# Antibody Fv designs against a bacterial TfoX N-terminal domain-containing protein

Target, a TfoX N-terminal domain-containing protein: MTHSEILADRIRQALAHLFSVKEQKMIGGHSFMVNGKLCVGVYGSGDMLLRCDPKETDELLTRKGARWAEMNGKPMAKGWVLISSEGLTSQKDFDDWIGVALDFNRKRSQ

Starting Fv: VH: EVQLLESGGGLVQPGGSLRLSCAASGFTFRLHPMSWVRQAPGKGLEWVSTIIRYGYFAYDAESVKGRFTISRDNSKNTLYLQMNSLRAEDTAVYYCAKEQEIRTGGRYSEALGPWGQGTLVTVSS VL: QSALTQPRSVSGSPGQSVTISCTGTRSDIGGYNDLSWYQQHPGKAPKVIIYDVSNRPSGVPDRFSGSKSGNTASLTISGLQAEDEADYYCSADGDKNWLFGGGTKVTVL

All structures and binding effects described here were predicted by computer, not measured.

## CDR-L3 and CDR-H1

The first design changed L:aspartate 95 to glutamate. (H: and L: mark the heavy and light chains, each numbered sequentially; residues without a prefix belong to the target.) L:Asp95, in CDR-L3, lay against Gln91 and hydrogen-bonded to its backbone, and it shared a main-chain hydrogen bond with Lys92. As modelled, the change was a loss for binding. The variant could not be placed reliably on the target, so no new contacts could be read. Since the charge was preserved, the extra length of glutamate was the likely problem. The starting Fv remained the baseline.

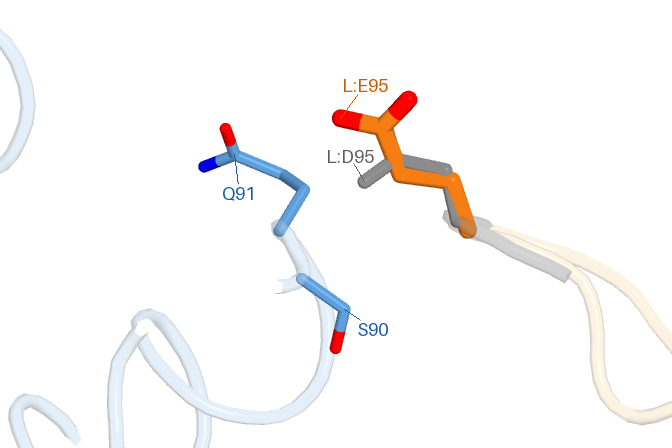
L:Asp95 to glutamate near Ser90 and Gln91, with the old side chain in gray, the new one in orange and target residues in blue. In every panel, a dashed line is a polar contact in that particular model; the description keeps to bonds found in a majority of the models.

The next design changed H:leucine 31 to arginine in CDR-H1, where the leucine rested on Glu56 and Glu59. Upon this change, the complex was predicted to form more readily. H:Arg31 made a salt bridge with Glu56 and still touched Glu59. Elsewhere, H:Arg53 gained a salt bridge with Glu59 and H:Arg103 reached Thr62, hydrogen-bonding to its backbone, while H:Tyr54 lost a hydrogen bond to Glu56. A positive side chain probably suited these two carboxylates better than a hydrocarbon did. This design became the baseline.

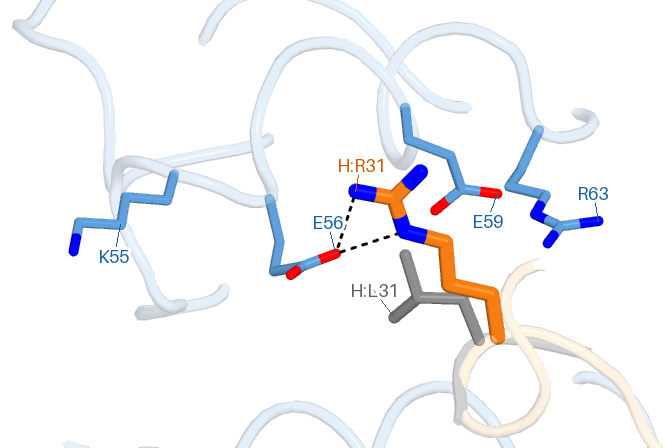
H:Leu31 to arginine, with Lys55, Glu56, Glu59 and Arg63.

## CDR-H2 and CDR-H3

Two changes came together in the following design: H:phenylalanine 57 to lysine and H:glutamate 99 to glutamine. H:Phe57, in CDR-H2, packed against Asp95 and Ile98, whereas H:Glu99, in CDR-H3, had no consistent contact with the target. Given both changes, the variant was expected to fall far short of the baseline in binding. No dependable arrangement of the complex emerged. Losing the ring beside Ile98 could have been costly, but so could disturbing the support of CDR-H3, and neither change was tried alone. Both were dropped.

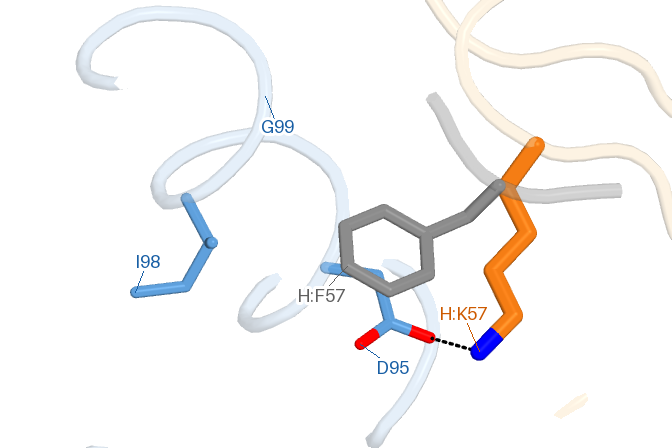
H:Phe57 to lysine, with Asp95, Ile98 and Gly99.

Next came H:isoleucine 52 to threonine. The isoleucine, in CDR-H2, sat against Asp95 and Asp96. Carrying the threonine, the binder was predicted to attach more firmly. H:Thr52 touched only Asp96, and H:Arg53 lost both its salt bridge with Glu59 and its contact with Val100, so added contacts did not explain the gain. Threonine may have been a more agreeable neighbor for the aspartates, being smaller and more polar while keeping a branched shape. It was carried into the baseline.

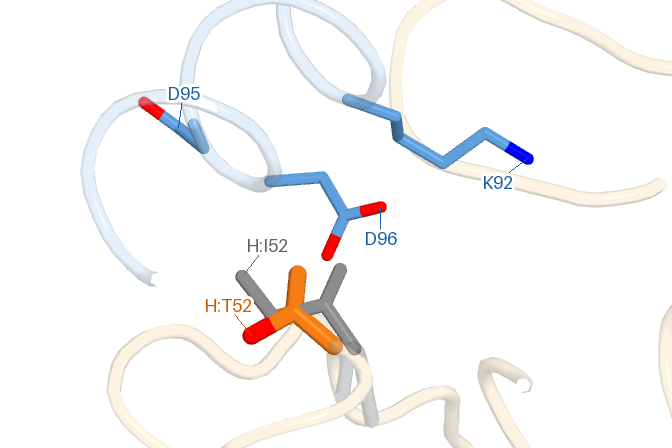
H:Ile52 to threonine, with Lys92, Asp95 and Asp96.

In CDR-H3, H:tyrosine 108 was changed to tryptophan. The tyrosine lay along Arg63 and Lys64 and hydrogen-bonded to the backbone of Thr62. For this variant, predicted binding persisted about unchanged. H:Trp108 kept the packing on both basic residues, but neither it nor H:Arg103 retained a hydrogen bond to Thr62, and H:Glu101 came close to the similarly charged Asp93. Either ring could apparently cover the long side chains of this target loop. The baseline kept its tyrosine.

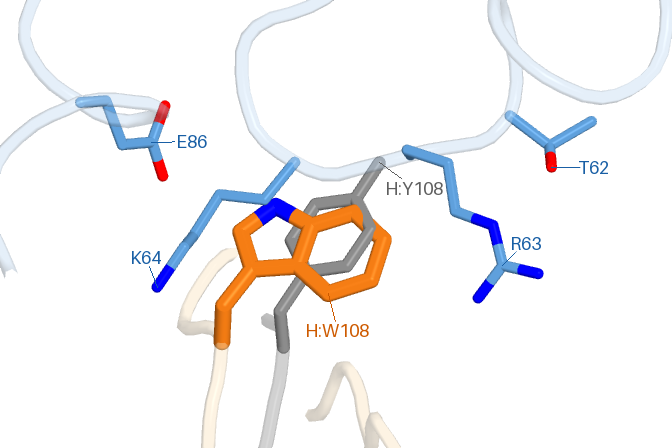
H:Tyr108 to tryptophan, with Thr62, Arg63, Lys64 and Glu86.

Another design changed H:tyrosine 56 to isoleucine. This CDR-H2 tyrosine spread over Gly99, Leu102 and Asp103 and hydrogen-bonded to Arg106. When isoleucine was introduced, the computed complex was far weaker. H:Ile56 still met Gly99 and Leu102 but reached neither Asp103 nor Arg106. Glycine leaves a shallow space on a helix that a flat ring can cover, and a shorter, branched side chain without a hydroxyl probably could not serve both that space and the polar residues beyond it. The change was dropped.

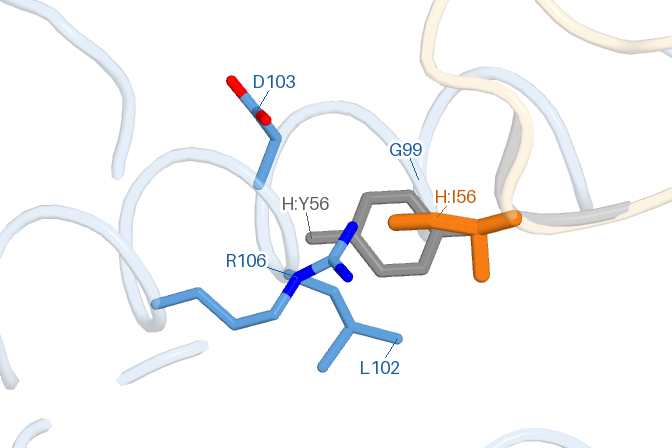
H:Tyr56 to isoleucine, with Gly99, Leu102, Asp103 and Arg106.

H:threonine 52, which touched Asp96, was then changed to glutamate. In the prediction, this amounted to a loss for binding. H:Glu52 put a negative charge close to Asp96, and H:Arg53 lost a backbone hydrogen bond with that residue, although H:Tyr54 picked up contact with Gly99. Repulsion between the carboxylates was the likely cause, suggesting that polarity alone was not enough here. Threonine stayed.

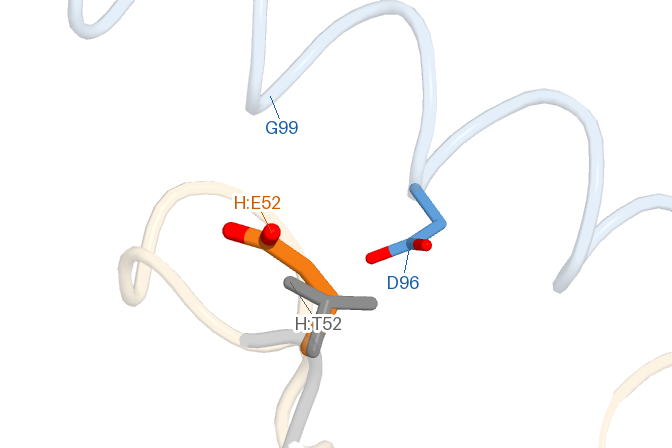
H:Thr52 to glutamate, with Asp96 and Gly99.

## Contacts around Gln91, Glu56 and Asp96

The change of L:aspartate 95 to glutamate was repeated, now on the baseline carrying H:Arg31 and H:Thr52. The aspartate still touched Gln91 and hydrogen-bonded to the backbones of Gln91 and Lys92. Upon the change, the modelled complex formed less readily. This time the contacts could be read: L:Glu95 kept the main-chain bond with Lys92 but lost both interactions with Gln91. This supported the idea that the longer side chain fitted poorly at the start of this target helix. Aspartate was retained.

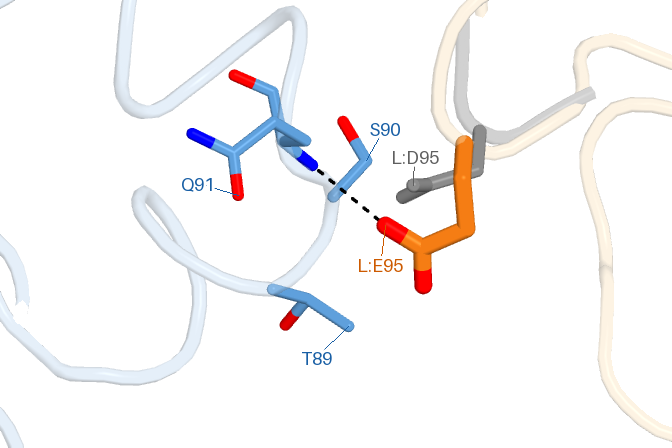
L:Asp95 to glutamate, with Thr89, Ser90 and Gln91.

In CDR-H1, H:arginine 30, which formed a salt bridge with Glu56, was changed to tyrosine. Given this change, the variant was expected to roughly equal the baseline in binding. H:Tyr30 leaned on Glu56 and hydrogen-bonded to it. A positive charge seemed dispensable here, perhaps because the neighboring H:Arg31 already paired with the same glutamate. The baseline was left as it was.

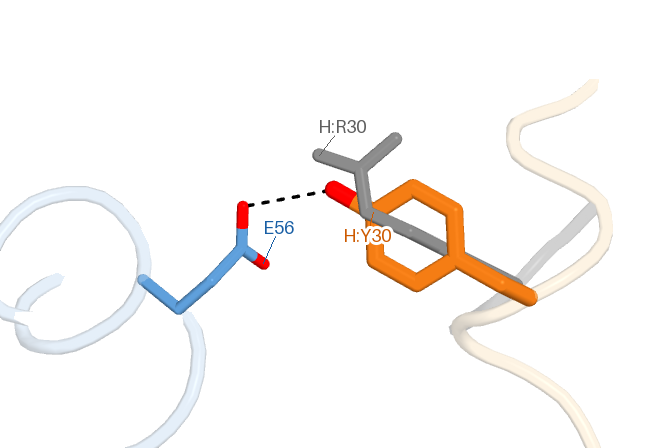
H:Arg30 to tyrosine, with Glu56.

The next design changed H:tyrosine 59 to arginine in CDR-H2. The tyrosine packed against Lys92 and Asp95 and hydrogen-bonded to the latter. Carrying arginine, the binder was predicted to attach far less firmly. H:Arg59 only grazed Gln91 and Asp95, L:Asp95 lost its hold on Gln91, and H:Arg103 lost its hydrogen bond to Thr62. New salt bridges, from H:Arg53 to Glu59 and from H:Glu110 to Lys92, did not compensate, nor did contact between H:Thr52 and Asp95. The site probably needed the packing of a ring more than a charge partner for Asp95. The change was discarded.

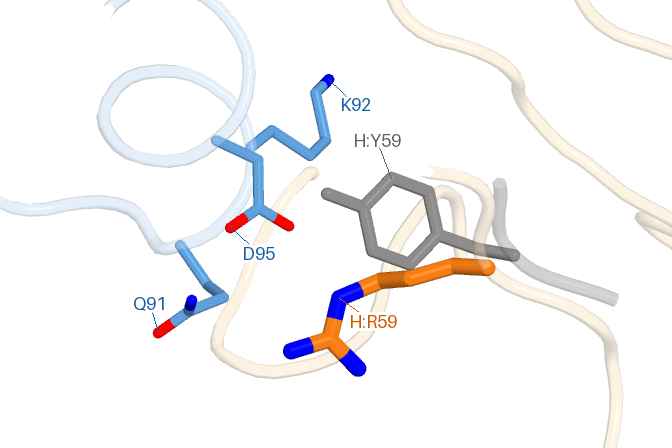
H:Tyr59 to arginine, with Gln91, Lys92 and Asp95.

A further design changed H:threonine 52, still resting on Asp96, to alanine. For this variant, predicted binding deteriorated sharply. H:Ala52 had no lasting contact with the target. H:Arg53 lost its backbone hydrogen bond with Asp96 and H:Arg31 its salt bridge with Glu56, while H:Tyr54 gained a hydrogen bond to Glu56 and contact with Gly99. Taken with isoleucine and glutamate, this suggested that the position needed an uncharged side chain large enough to reach Asp96. Threonine again stayed.

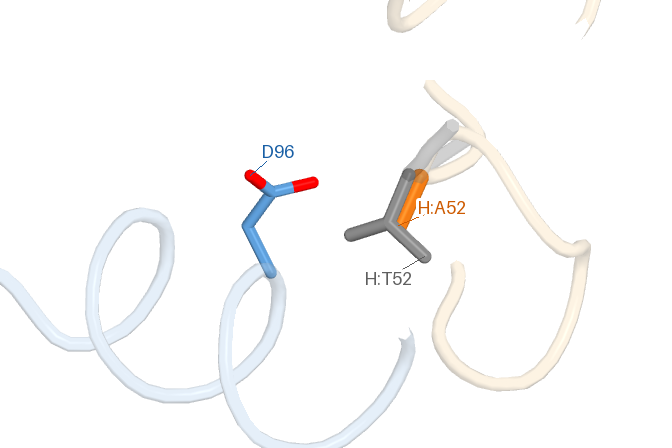
H:Thr52 to alanine, with Asp96.

H:arginine 30, with its salt bridge to Glu56, was next changed to phenylalanine. When this change was introduced, the computed complex was little different in strength. H:Phe30 simply lay against Glu56, and L:Gly94 gained a backbone hydrogen bond to Lys92. With arginine, tyrosine and phenylalanine faring alike, the position appeared to require neither a charge nor a hydrogen bond. Arginine remained in the baseline.

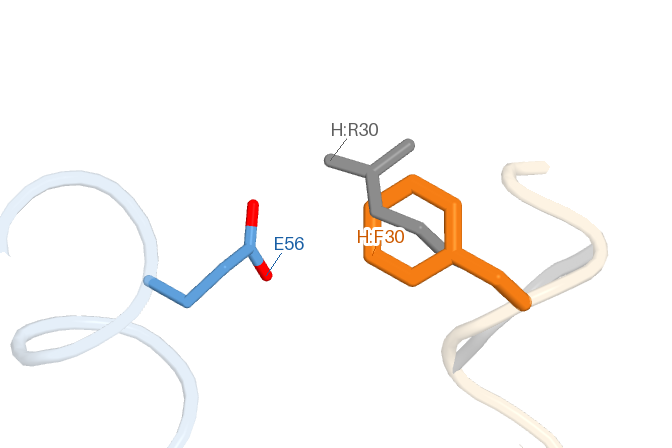
H:Arg30 to phenylalanine, with Glu56.

## Along the helix from Gln91 to Asp103

H:tyrosine 59 was then changed to phenylalanine, removing the hydroxyl that bonded to Asp95 from the ring that packed on Lys92 and Asp95. By the prediction, this was a gain for binding. H:Phe59 touched Gln91 as well as Lys92 and Asp95. H:Thr52 also reached Asp95, and H:Arg53 recovered its Glu59 salt bridge and Val100 contact, though H:Arg103 lost its hydrogen bond to Thr62. Together with the arginine variant, this pointed to the ring as the useful part, and it may have settled better without the hydroxyl. This design became the baseline.

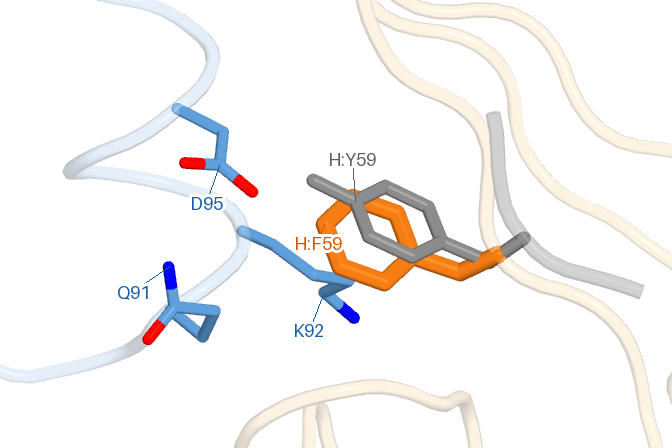
H:Tyr59 to phenylalanine, with Gln91, Lys92 and Asp95.

Also in CDR-H2, H:tyrosine 54 was changed to arginine. The tyrosine rested on Val100 and Asp103. Upon this change, the complex was predicted to form far less readily. The variant had no trustworthy placement, so the contacts could not explain the result. Despite the acidic residues nearby, arginine may have been a poor replacement for a ring covering the hydrophobic Val100. Tyrosine was kept.

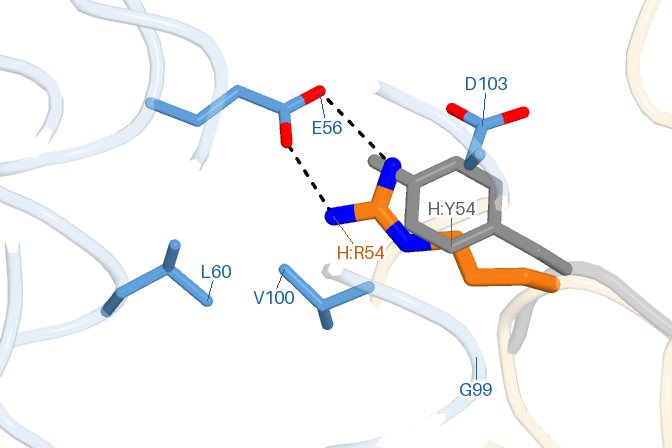
H:Tyr54 to arginine, with Glu56, Leu60, Gly99, Val100 and Asp103.

Another design combined H:proline 33 to methionine with L:aspartate 95 to serine. H:Pro33, in CDR-H1, only brushed Asp96. L:Asp95 shared main-chain hydrogen bonds with Gln91 and Lys92, packed on Gln91 and made a further hydrogen bond to its backbone. Given the two changes, the variant was expected to surpass the baseline in binding. H:Met33 packed against Lys92 and Asp96, while L:Ser95 kept the hydrogen bonds without the packing. Methionine may have filled spare room, and serine was short enough to bond where glutamate had not, but their contributions could not be separated. Both were carried forward.

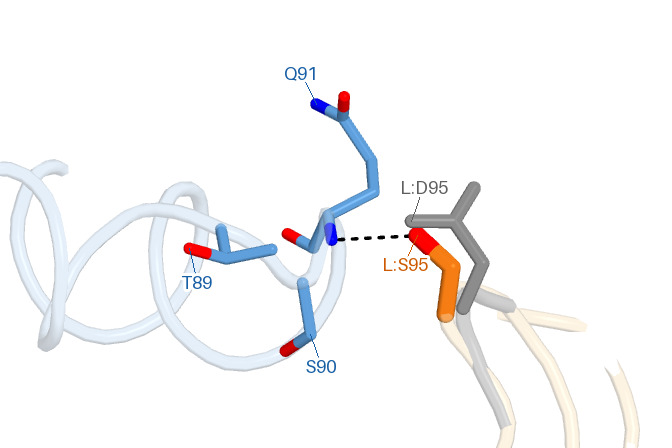
L:Asp95 to serine, with Thr89, Ser90 and Gln91.

## The whole interface

That design was the best overall, with a confidently modelled interface and far better predicted binding than the starting Fv. It carried H:Arg31, H:Met33, H:Thr52, H:Phe59 and L:Ser95.

Final Fv: VH: EVQLLESGGGLVQPGGSLRLSCAASGFTFRRHMMSWVRQAPGKGLEWVSTITRYGYFAFDAESVKGRFTISRDNSKNTLYLQMNSLRAEDTAVYYCAKEQEIRTGGRYSEALGPWGQGTLVTVSS VL: QSALTQPRSVSGSPGQSVTISCTGTRSDIGGYNDLSWYQQHPGKAPKVIIYDVSNRPSGVPDRFSGSKSGNTASLTISGLQAEDEADYYCSADGSKNWLFGGGTKVTVL

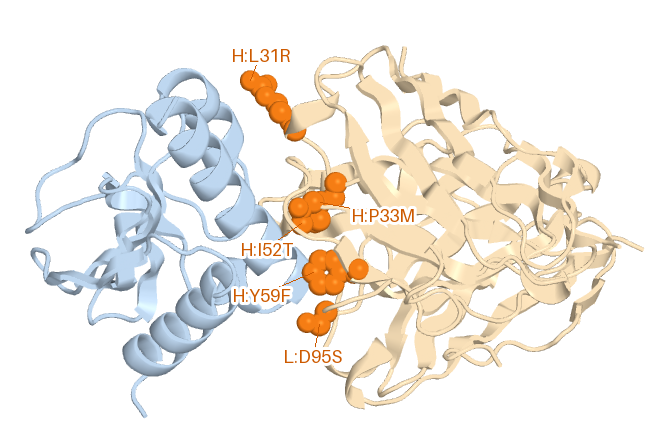
The final complex, with the target in pale blue, the binder in pale orange and the side chains that differ from the start as orange spheres.

The predictions favored aromatic CDR-H2 side chains along the helix from Gln91 to Arg106: H:Phe59 over Gln91, Lys92 and Asp95, H:Tyr54 on Val100 and Asp103, and H:Tyr56 spanning Gly99 to Arg106. H:Phe57 also lay on this helix, though it was never changed alone. Beside Asp96, they favored the modest, uncharged H:Thr52, with H:Arg53 supplying a salt bridge.

At the acidic patch of Glu56 and Glu59, they favored arginine at H:31, while H:30 accepted arginine or an aromatic ring. Either tyrosine or tryptophan served at H:108. At L:95 they favored a short hydrogen-bonding side chain against the Gln91 backbone, with serine supported only in combination with H:Met33.

They disfavored glutamate at L:95, glutamate or alanine at H:52, isoleucine at H:56, and arginine at H:54 or H:59. Although much of this target surface was acidic, a positive charge was not predicted to make up for the loss of a well-packed ring on the helix.